A helical minibinder against a bacterial HepT-like domain

The surface covered by the binder was a largely helical face of a bacterial HepT-like domain-containing protein, where a patch of isoleucine, leucine and valine side chains was bordered by charged, polar and aromatic residues. The binder was a three-helix miniprotein of 80 residues. Nothing was measured in the laboratory, and all structures and effects on binding were computed.

Target sequence: MNDRFDEIPARIAQTLQLMQEMLRRLDSFESDIIPVLGKTADSVLIPVQILENAYTAVETLFLRISQAFENHLDSQRWHADLLEKMTLEVPGIRPQVLSTATYQRLAELMRFRHFKRYYFELDFDWRKTDFLVIVFRELVPLLKADLDRFGAALGSAIREKQENQESPDF

Starting binder sequence: MLTEEEVREIFEEALDEFVEDLKKLIDSGSIDDFFEIYSGFVGLLKDFVKKNPGLPYLSPIMSEFIKKKLSKVIREIFLN

The two are predicted to dock like this:
């Protein structure tokens, strides 16, 4: 039994739940915080952190998927190209995880992930941040569709494997 | 009738209490994200306005002072 395959559907659900929570926080920020505080050098940190946390959660899921399907051959090289690898079907090994549309939006957010440790050392641009919030809002339904499709493909592969293992002796 | 300076002093005391409570929550690990911190601050402002009817919502000077104080406290907590 491959326990890594068994846990992937739960990790997908957890990641998608976190994406929905981040959307709710963005909605609350826009309706409750901006009217009081305005768009300032401090209030921009709220959507910046939301976007960073969202990307980190997605990246963590992709690492777990990669580890479950791909052997430890040059694991450092696999980590370096993780997002792009999710766009590829690996015949006989792993179904495609991401569509191109989802990948493109994640790539926009990926360039943002390194700011967490330096939030107060960098002047964040509201124009750029507003653009990335739009990208994130577009990403969530696309990612859900991709992960639902991948989860279904994984479920079919698991059932097919179990049926072959339980075949009668002839 | 309260002067702008008297309104500032009243709010500064409420803000100092909020900052002290915030530091305890952050030190205990109960809060570590900006959304919760600034949501708490927005709540303080709304509560202050409700408890002091007849006072203008913050003047530009008070708003600038508050933003600077929160930014300083948050930076000290998260950078140190």
């Amino acid at each position: 039994m491959n326990d890594r395959f068994d846990e992937i559907p739960a990790r997908i659900a957890q990641t998608l739940q976190l994406m929905q929570e981040m959307l709710r926080r963005l909605d609350s920020f826009e309706s409750d915080i901006i009217p009081v505080l305005g768009k300032t050098a401090d209030s921009v940190l709220i959507p910046v952190q939301i976007l960073e946390n969202a990307y980190t959660a997605v990246e963590t899921l992709f690492l777990r998927i990669s580890q479950a399907f791909e052997n430890h051959l040059d694991s450092q090289r696999w980590h370096a190209d993780l997002l792009e690898k999710m766009t590829l079907e690996v015949p006989g090994i792993r179904p495609q995880v991401l569509s191109t549309a989802t990948y493109q939006r994640l790539a926009e957010l990926m360039r943002f992930r390194h700011f967490k440790r330096y939030y107060f050392e960098l002047d964040f641009d509201w124009r750029k941040t507003d653009f990335l919030v739009i990208v994130f809002r577009e990403l969530v339904p696309l990612l859900k569709a991709d992960l639902d499709r991948f989860g279904a493909a994984l479920g079919s592969a698991i059932r097919e494997k179990q049926e072959n293992q339980e075949s009668p002796d002839f | 009738m309260l002067t702008e300076e008297e309104v500032r002093e009243i709010f500064e005391e409420a803000l100092d209490e909020f900052v002290e409570d915030l530091k305890k929550l952050i030190d205990s690990g109960s809060i570590d994200d900006f959304f919760e911190i600034y949501s708490g601050f927005v709540g303080l402002l709304k509560d202050f306005v409700k408890k002091n009817p007849g006072l203008p919502y913050l003047s530009p000077i008070m708003s600038e002072f508050i933003k600077k104080k929160l930014s300083k406290v948050i930076r000290e907590i998260f950078l140190n």

In the starting model, helix 2 of the binder laid Phe34, Phe35, Tyr38, Phe41 and Val42 across the patch, while helix 3 reached from target Leu37 to Phe120. Each trial altered the best design so far, called the parent, and was compared with it.

The first trial combined Phe34→His and Phe41→Trp in helix 2 with Arg75→Phe in helix 3. Phe34 had rested against target Leu45, Ile46, Gln49, Tyr119 and Phe120, binder Phe41 against target Leu37, and binder Arg75 against target Phe120. The predicted outcome was a large loss of affinity, and the parent was kept. The variant could not be placed reliably on the target. A polar imidazole may have served poorly among the mostly nonpolar neighbours of position 34, although either of the other substitutions could have contributed.

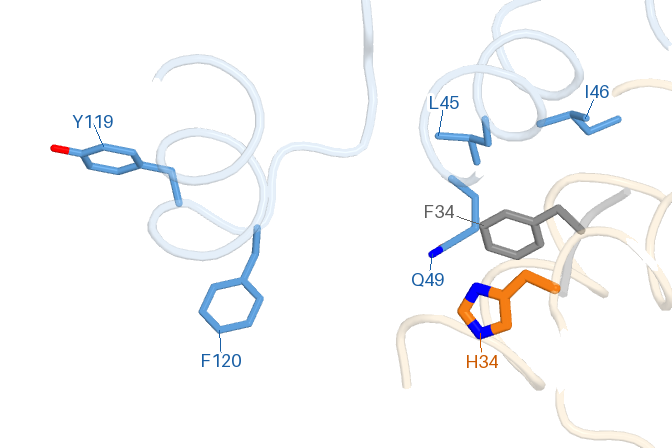
Phe34→His beside target Leu45, Ile46, Gln49, Tyr119 and Phe120, with the old side chain in gray, the new in orange and the target residues in blue. Throughout, dashed lines are the polar contacts of just the one model drawn; the description keeps to bonds found in a majority of the models.

The second trial made Phe34→Tyr and Tyr38→Phe in helix 2, adding a hydroxyl to the ring beside target Gln49 and removing one from the ring that touched target Leu37, Asp42 and Ile46. The computed effect on affinity was beneficial, and both were carried forward. Phe38 kept those neighbours and added target Ile33 and Ser43. Tyr34 retained target Leu45, Ile46 and the backbone hydrogen bond to Gln49, but left Tyr119 and Phe120. In helix 3, Ser63 gained a hydrogen bond to the backbone of target Val36, Ile66 met target Leu37, and Lys67 lost target Thr40. A ring with no hydroxyl to desolvate plausibly suited the aliphatic pocket around position 38, but the two substitutions were not tested apart.

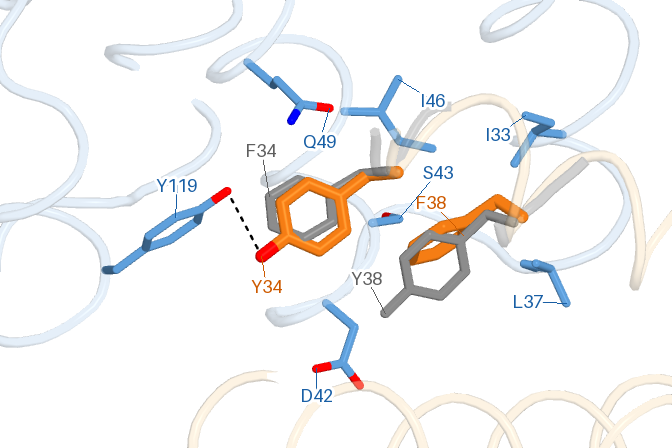
Phe34→Tyr and Tyr38→Phe among target Ile33, Leu37, Asp42, Ser43, Ile46 and Gln49.

The third trial introduced Tyr34→Phe, Phe38→His and Lys46→Glu, all in helix 2. The two rings had flanked target Ile46, and the lysine had formed a salt bridge with target Asp32. Modelled binding worsened greatly, and the variant, which had no dependable bound arrangement, was discarded. Since phenylalanine had been accommodated at position 34 before, the likelier causes were a polar histidine on the hydrophobic patch and repulsion between the new glutamate and the target aspartate.

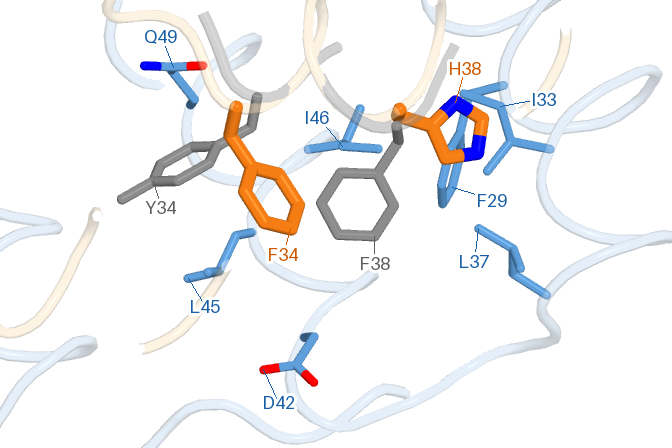
Phe38→His and Tyr34→Phe, superimposed on the parent's pose, with target Phe29, Ile33, Leu37, Leu45, Ile46 and Gln49.

In the fourth trial, helix 2 received Phe38→Ile and Leu45→Asn. Phe38 had spanned target Ile33, Leu37, Asp42, Ser43 and Ile46, whereas binder Leu45 only grazed target Val36. With this pair the target was expected to be held more weakly, so the parent stood. Ile38 reached only target Ile33 and Ile46, and Asn45 remained marginal. Binder Tyr34 also lost target Ile46, and binder Ile66 lost target Leu37. The shorter, branched side chain apparently could not fill the space occupied by a ring, though the asparagine may also have weakened the helix.

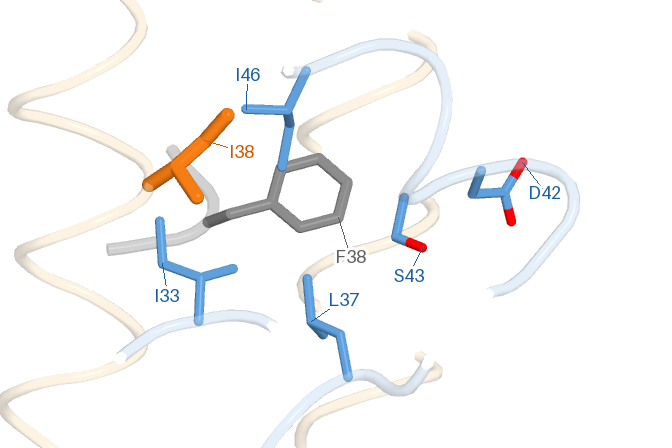
Phe38→Ile with target Ile33, Leu37, Asp42, Ser43 and Ile46.

The fifth trial paired Asp33→Ser, in the loop before helix 2, with Leu70→Ile in helix 3. The aspartate had formed a salt bridge with target Arg25, and the leucine had brushed target Leu37. The variant's predicted affinity increased, and it became the parent. Ser33 hydrogen-bonded to the same arginine, while Ile70 lay lightly against target Leu37 and Asp42. Exposed salt bridges often yield little net energy, so serine may have kept a useful link at a lower cost in desolvation, although its share of the gain was not isolated.

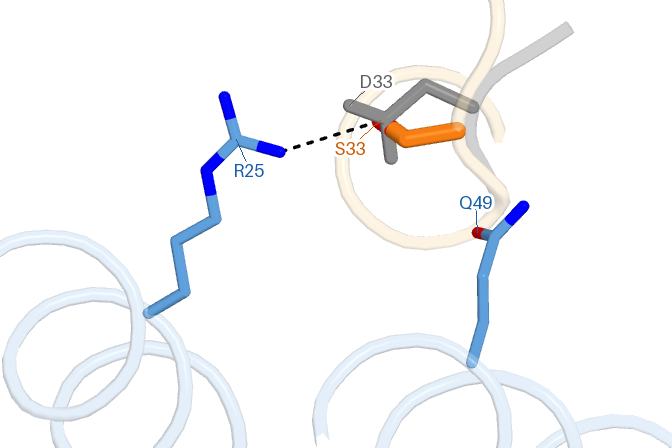
Asp33→Ser near target Arg25 and Gln49.

The sixth trial tested Ala14→Ile in helix 1 and Ser59→Ile in helix 3, where neither original residue had lasting contact with the target. A loss of affinity was predicted, and the pair was dropped. Both isoleucines stayed clear of the interface, and the one added contact, between binder Ile70 and target Asp42, did not explain the result.

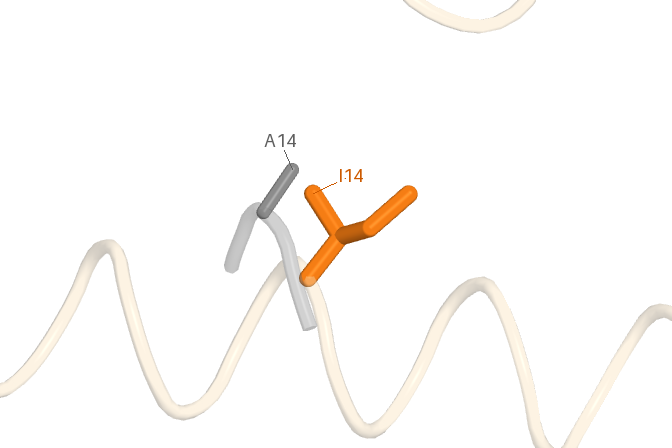
Ala14→Ile, with no target residue near enough to be shown.

The seventh trial brought together Tyr34→Phe in helix 2, Ile74→Glu in helix 3 and Phe78→Tyr in the terminal loop. On the target, the tyrosine had touched Leu45, Ile46 and Gln49, the isoleucine Asp42 and Leu45, and the phenylalanine Phe120. The modelled effect on affinity was strongly detrimental, and the parent was retained. No trustworthy complex emerged. Glu74 was the most plausible cause, because it would have put a carboxylate beside an aspartate and a leucine, but this remained an inference.

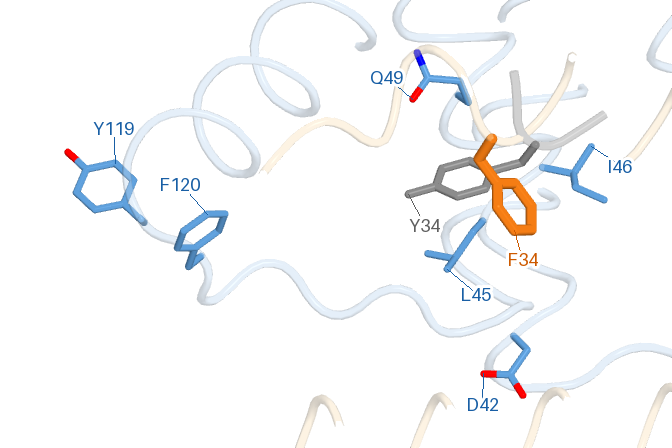
Tyr34→Phe with target Asp42, Leu45, Ile46, Gln49, Tyr119 and Phe120.

The eighth trial made Glu12→Arg in helix 1 and Phe65→Leu and Lys72→Glu in helix 3, all at positions without persistent target contact. Computed binding improved, and all three passed into the parent. The new residues did not engage the target either, so the contacts offered no explanation. Changes in the binder's own packing or charge distribution were possibilities.

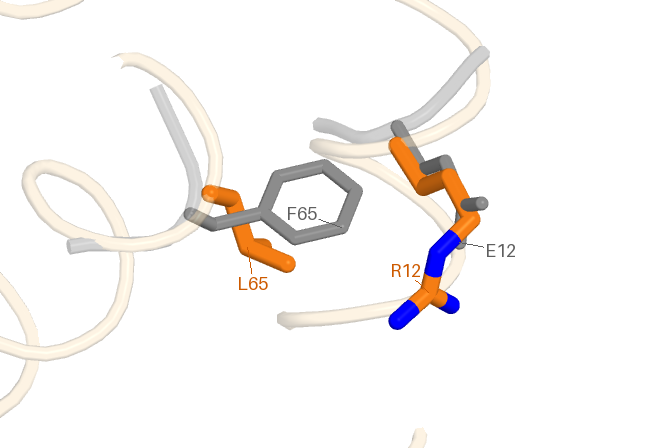
Glu12→Arg and Phe65→Leu, with no target residue within drawing distance.

The ninth trial comprised Asp32→Arg in the loop before helix 2, Phe35→Lys within that helix and Ser63→Asn in helix 3. Phe35 had nestled among target Arg25, Ser28, Ile33 and Ile46. The aspartate had only skimmed target Gln49, and the serine, in this parent, target Val36 and Leu37. Had these been adopted, the target would by prediction have been held far more weakly, and they were rejected. The binding mode became uncertain. Losing the ring probably removed important packing, and the added positive charges may have been repelled by target Arg25.

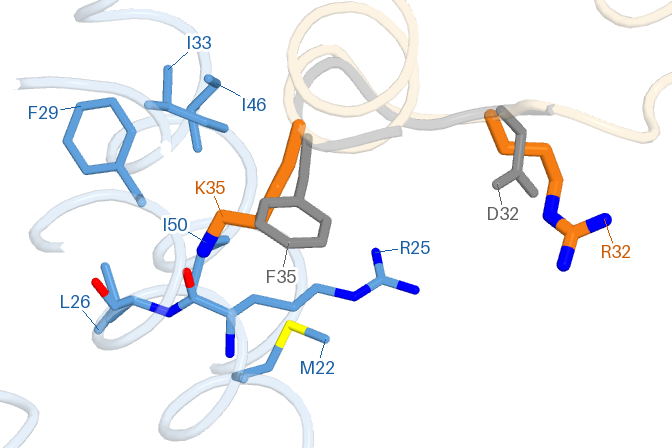
Phe35→Lys and Asp32→Arg, overlaid on the parent's pose, with target Met22, Arg25, Phe29, Ile33, Ile46 and Ile50.

The tenth trial joined Ser33→Thr in the loop to Lys51→Glu in helix 2. The serine had hydrogen-bonded to target Arg25, while the lysine had no regular partner on the target. The variant's computed affinity decreased sharply, leaving the parent in place. Thr33 lost the hydrogen bond and merely brushed target Gln49. Farther away, binder Ser71 lost its hydrogen bond to target Asp42, and binder Phe78 left target Phe120. The branched threonine may have fitted the loop poorly, though an effect of the charge reversal could not be excluded.

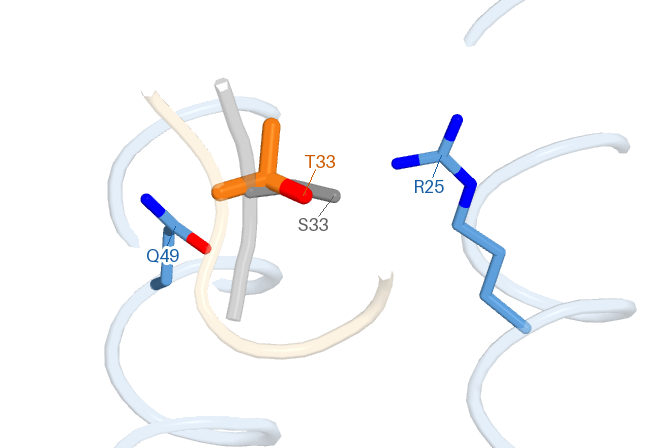
Ser33→Thr near target Arg25 and Gln49.

The eleventh trial combined Ser33→Ala, again opposite target Arg25, with Ile66→Lys and Lys67→Glu in helix 3. Both helix residues had touched target Leu37, the isoleucine only lightly. The prediction was a large loss of affinity, and none was kept. The binder shifted, leaving Ala33 without a partner, Lys66 grazing target Leu37 and Thr40, and Glu67 grazing only that threonine. Binder Ile31 now met target Gln49 and Ile50, and binder Asp32 formed a salt bridge with target Arg25. However, the hydrogen bonds from Tyr34 to target Gln49 and from Ser71 to target Asp42 disappeared, as did the contact of Ile74 with target Leu45. Weakening two separate points of attachment probably allowed the slip.

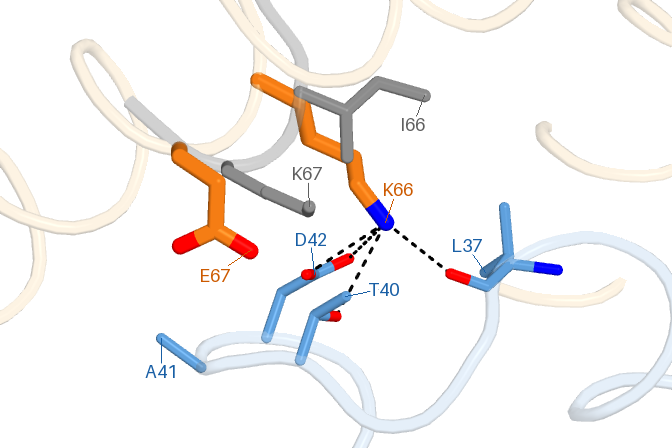
Ile66→Lys and Lys67→Glu with target Leu37, Thr40, Ala41 and Asp42, the parent being superimposed on the variant's pose.

The twelfth trial introduced Ser59→Ile and Lys69→Tyr in helix 3 and Phe78→Gln in the terminal loop. Only Phe78 had consistently touched the target, at Tyr119 and Phe120. The expected effect on affinity was beneficial, and the variant became the parent. None of the new residues made lasting contact, but binder Ser63 regained its hydrogen bond to the backbone of target Val36. The aromatic contact at the tail thus seemed dispensable, and helix 3 may have settled more favorably, though no single substitution could be credited. Ile59 had also appeared in the sixth trial, suggesting that the loss there arose from Ile14 or from the different background.

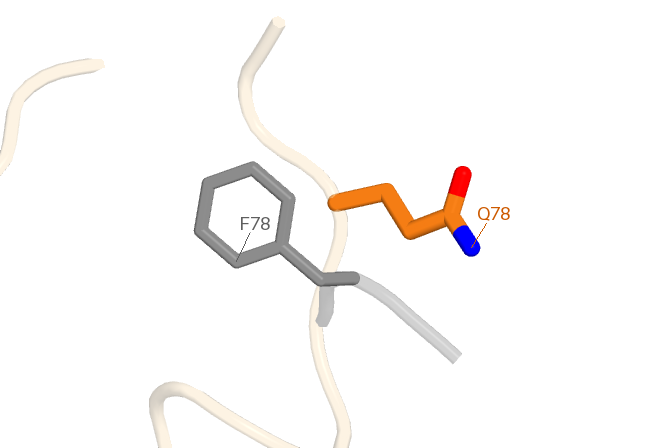
Phe78→Gln, with the parent overlaid on the variant's pose and no target residue close enough to appear.

The thirteenth trial made Thr3→Ser near the amino terminus and Arg75→Lys in helix 3. Neither residue had steady contact with the target in this parent. Predicted binding was about the same, and the parent was kept. The replacements also stayed off the interface, consistent with the small effect of exchanging chemically similar side chains there.

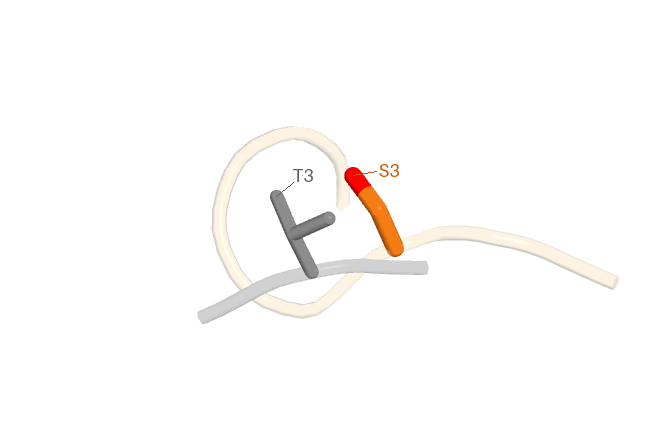
Thr3→Ser, with no target residue nearby to draw.

The fourteenth trial paired Ser33→Asp in the loop with Phe35→Trp in helix 2. Both original residues had engaged target Arg25, and the ring had also touched target Ser28, Ile33 and Ile46. With these substitutions the target was predicted to be held more weakly, and they were not adopted. Asp33 restored the salt bridge, and Trp35 hydrogen-bonded to the backbone of target Arg25 but lost target Ile33. Binder Ile70 gained target Leu37, while binder Ile74 lost target Asp42. The new polar bonds apparently did not make up for a poorer fit on the patch, and the result agreed with the earlier hint that serine suited position 33 better than aspartate.

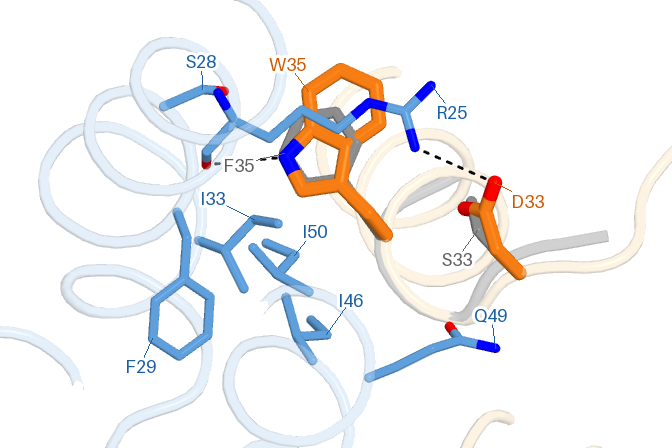
Phe35→Trp and Ser33→Asp with target Arg25, Ser28, Phe29, Ile33, Ile46 and Gln49.

The fifteenth trial tested Tyr34→Leu and Phe38→Tyr in helix 2. Tyr34 had covered target Leu45, Ile46 and Gln49, and Phe38 had covered target Ile33, Leu37, Asp42, Ser43 and Ile46. The variant's modelled affinity decreased greatly, and it was set aside. Leu34 kept the backbone hydrogen bond but no longer reached target Ile46, Tyr38 lost target Asp42, and Ile74 parted from target Leu45. Leucine probably offered too little surface in place of a ring, and the restored hydroxyl at position 38 may have added to the cost.

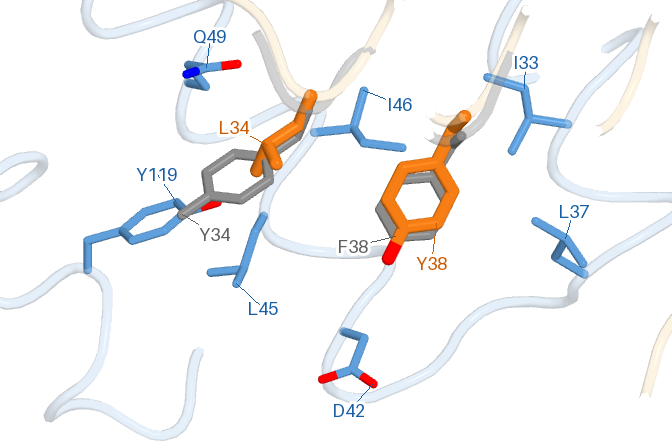
Phe38→Tyr and Tyr34→Leu with target Ile33, Leu37, Asp42, Leu45, Ile46 and Gln49.

The best design overall came from the twelfth trial. It carried Glu12→Arg, Asp33→Ser, Phe34→Tyr, Tyr38→Phe, Ser59→Ile, Phe65→Leu, Lys69→Tyr, Leu70→Ile, Lys72→Glu and Phe78→Gln. Its interface was modelled with confidence, and it was predicted to bind far better than the starting design.

Final binder sequence: MLTEEEVREIFREALDEFVEDLKKLIDSGSIDSYFEIFSGFVGLLKDFVKKNPGLPYLIPIMSELIKKYISEVIREIQLN

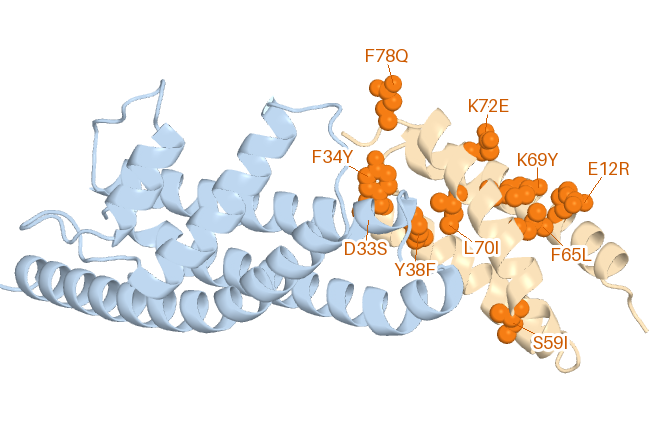
The final complex, with the target in pale blue, the binder in pale orange and the side chains that differ from the start as orange spheres.

Taken together, the predictions favored three aromatic residues on helix 2 gathered around target Ile46: tyrosine at binder position 34, with its backbone hydrogen bond to target Gln49, and phenylalanine at positions 35 and 38. Binder Val42, Ile66 and Lys67 extended the packing over target Leu37, and binder Ile74 supplied a nonpolar side chain against target Asp42 and Leu45. At the edges, the preferred design used small hydrogen-bonding residues, Ser33 for target Arg25 and Ser63 for the backbone of target Val36, and it needed no contact with target Tyr119 or Phe120. Because substitutions always came in groups, the features to avoid were inferred rather than isolated. The predictions disfavored variants with polar, charged or aliphatic replacements for the three rings, tryptophan at position 35, threonine or alanine at position 33, or new charges facing like charges at target Arg25, Asp32 and Asp42.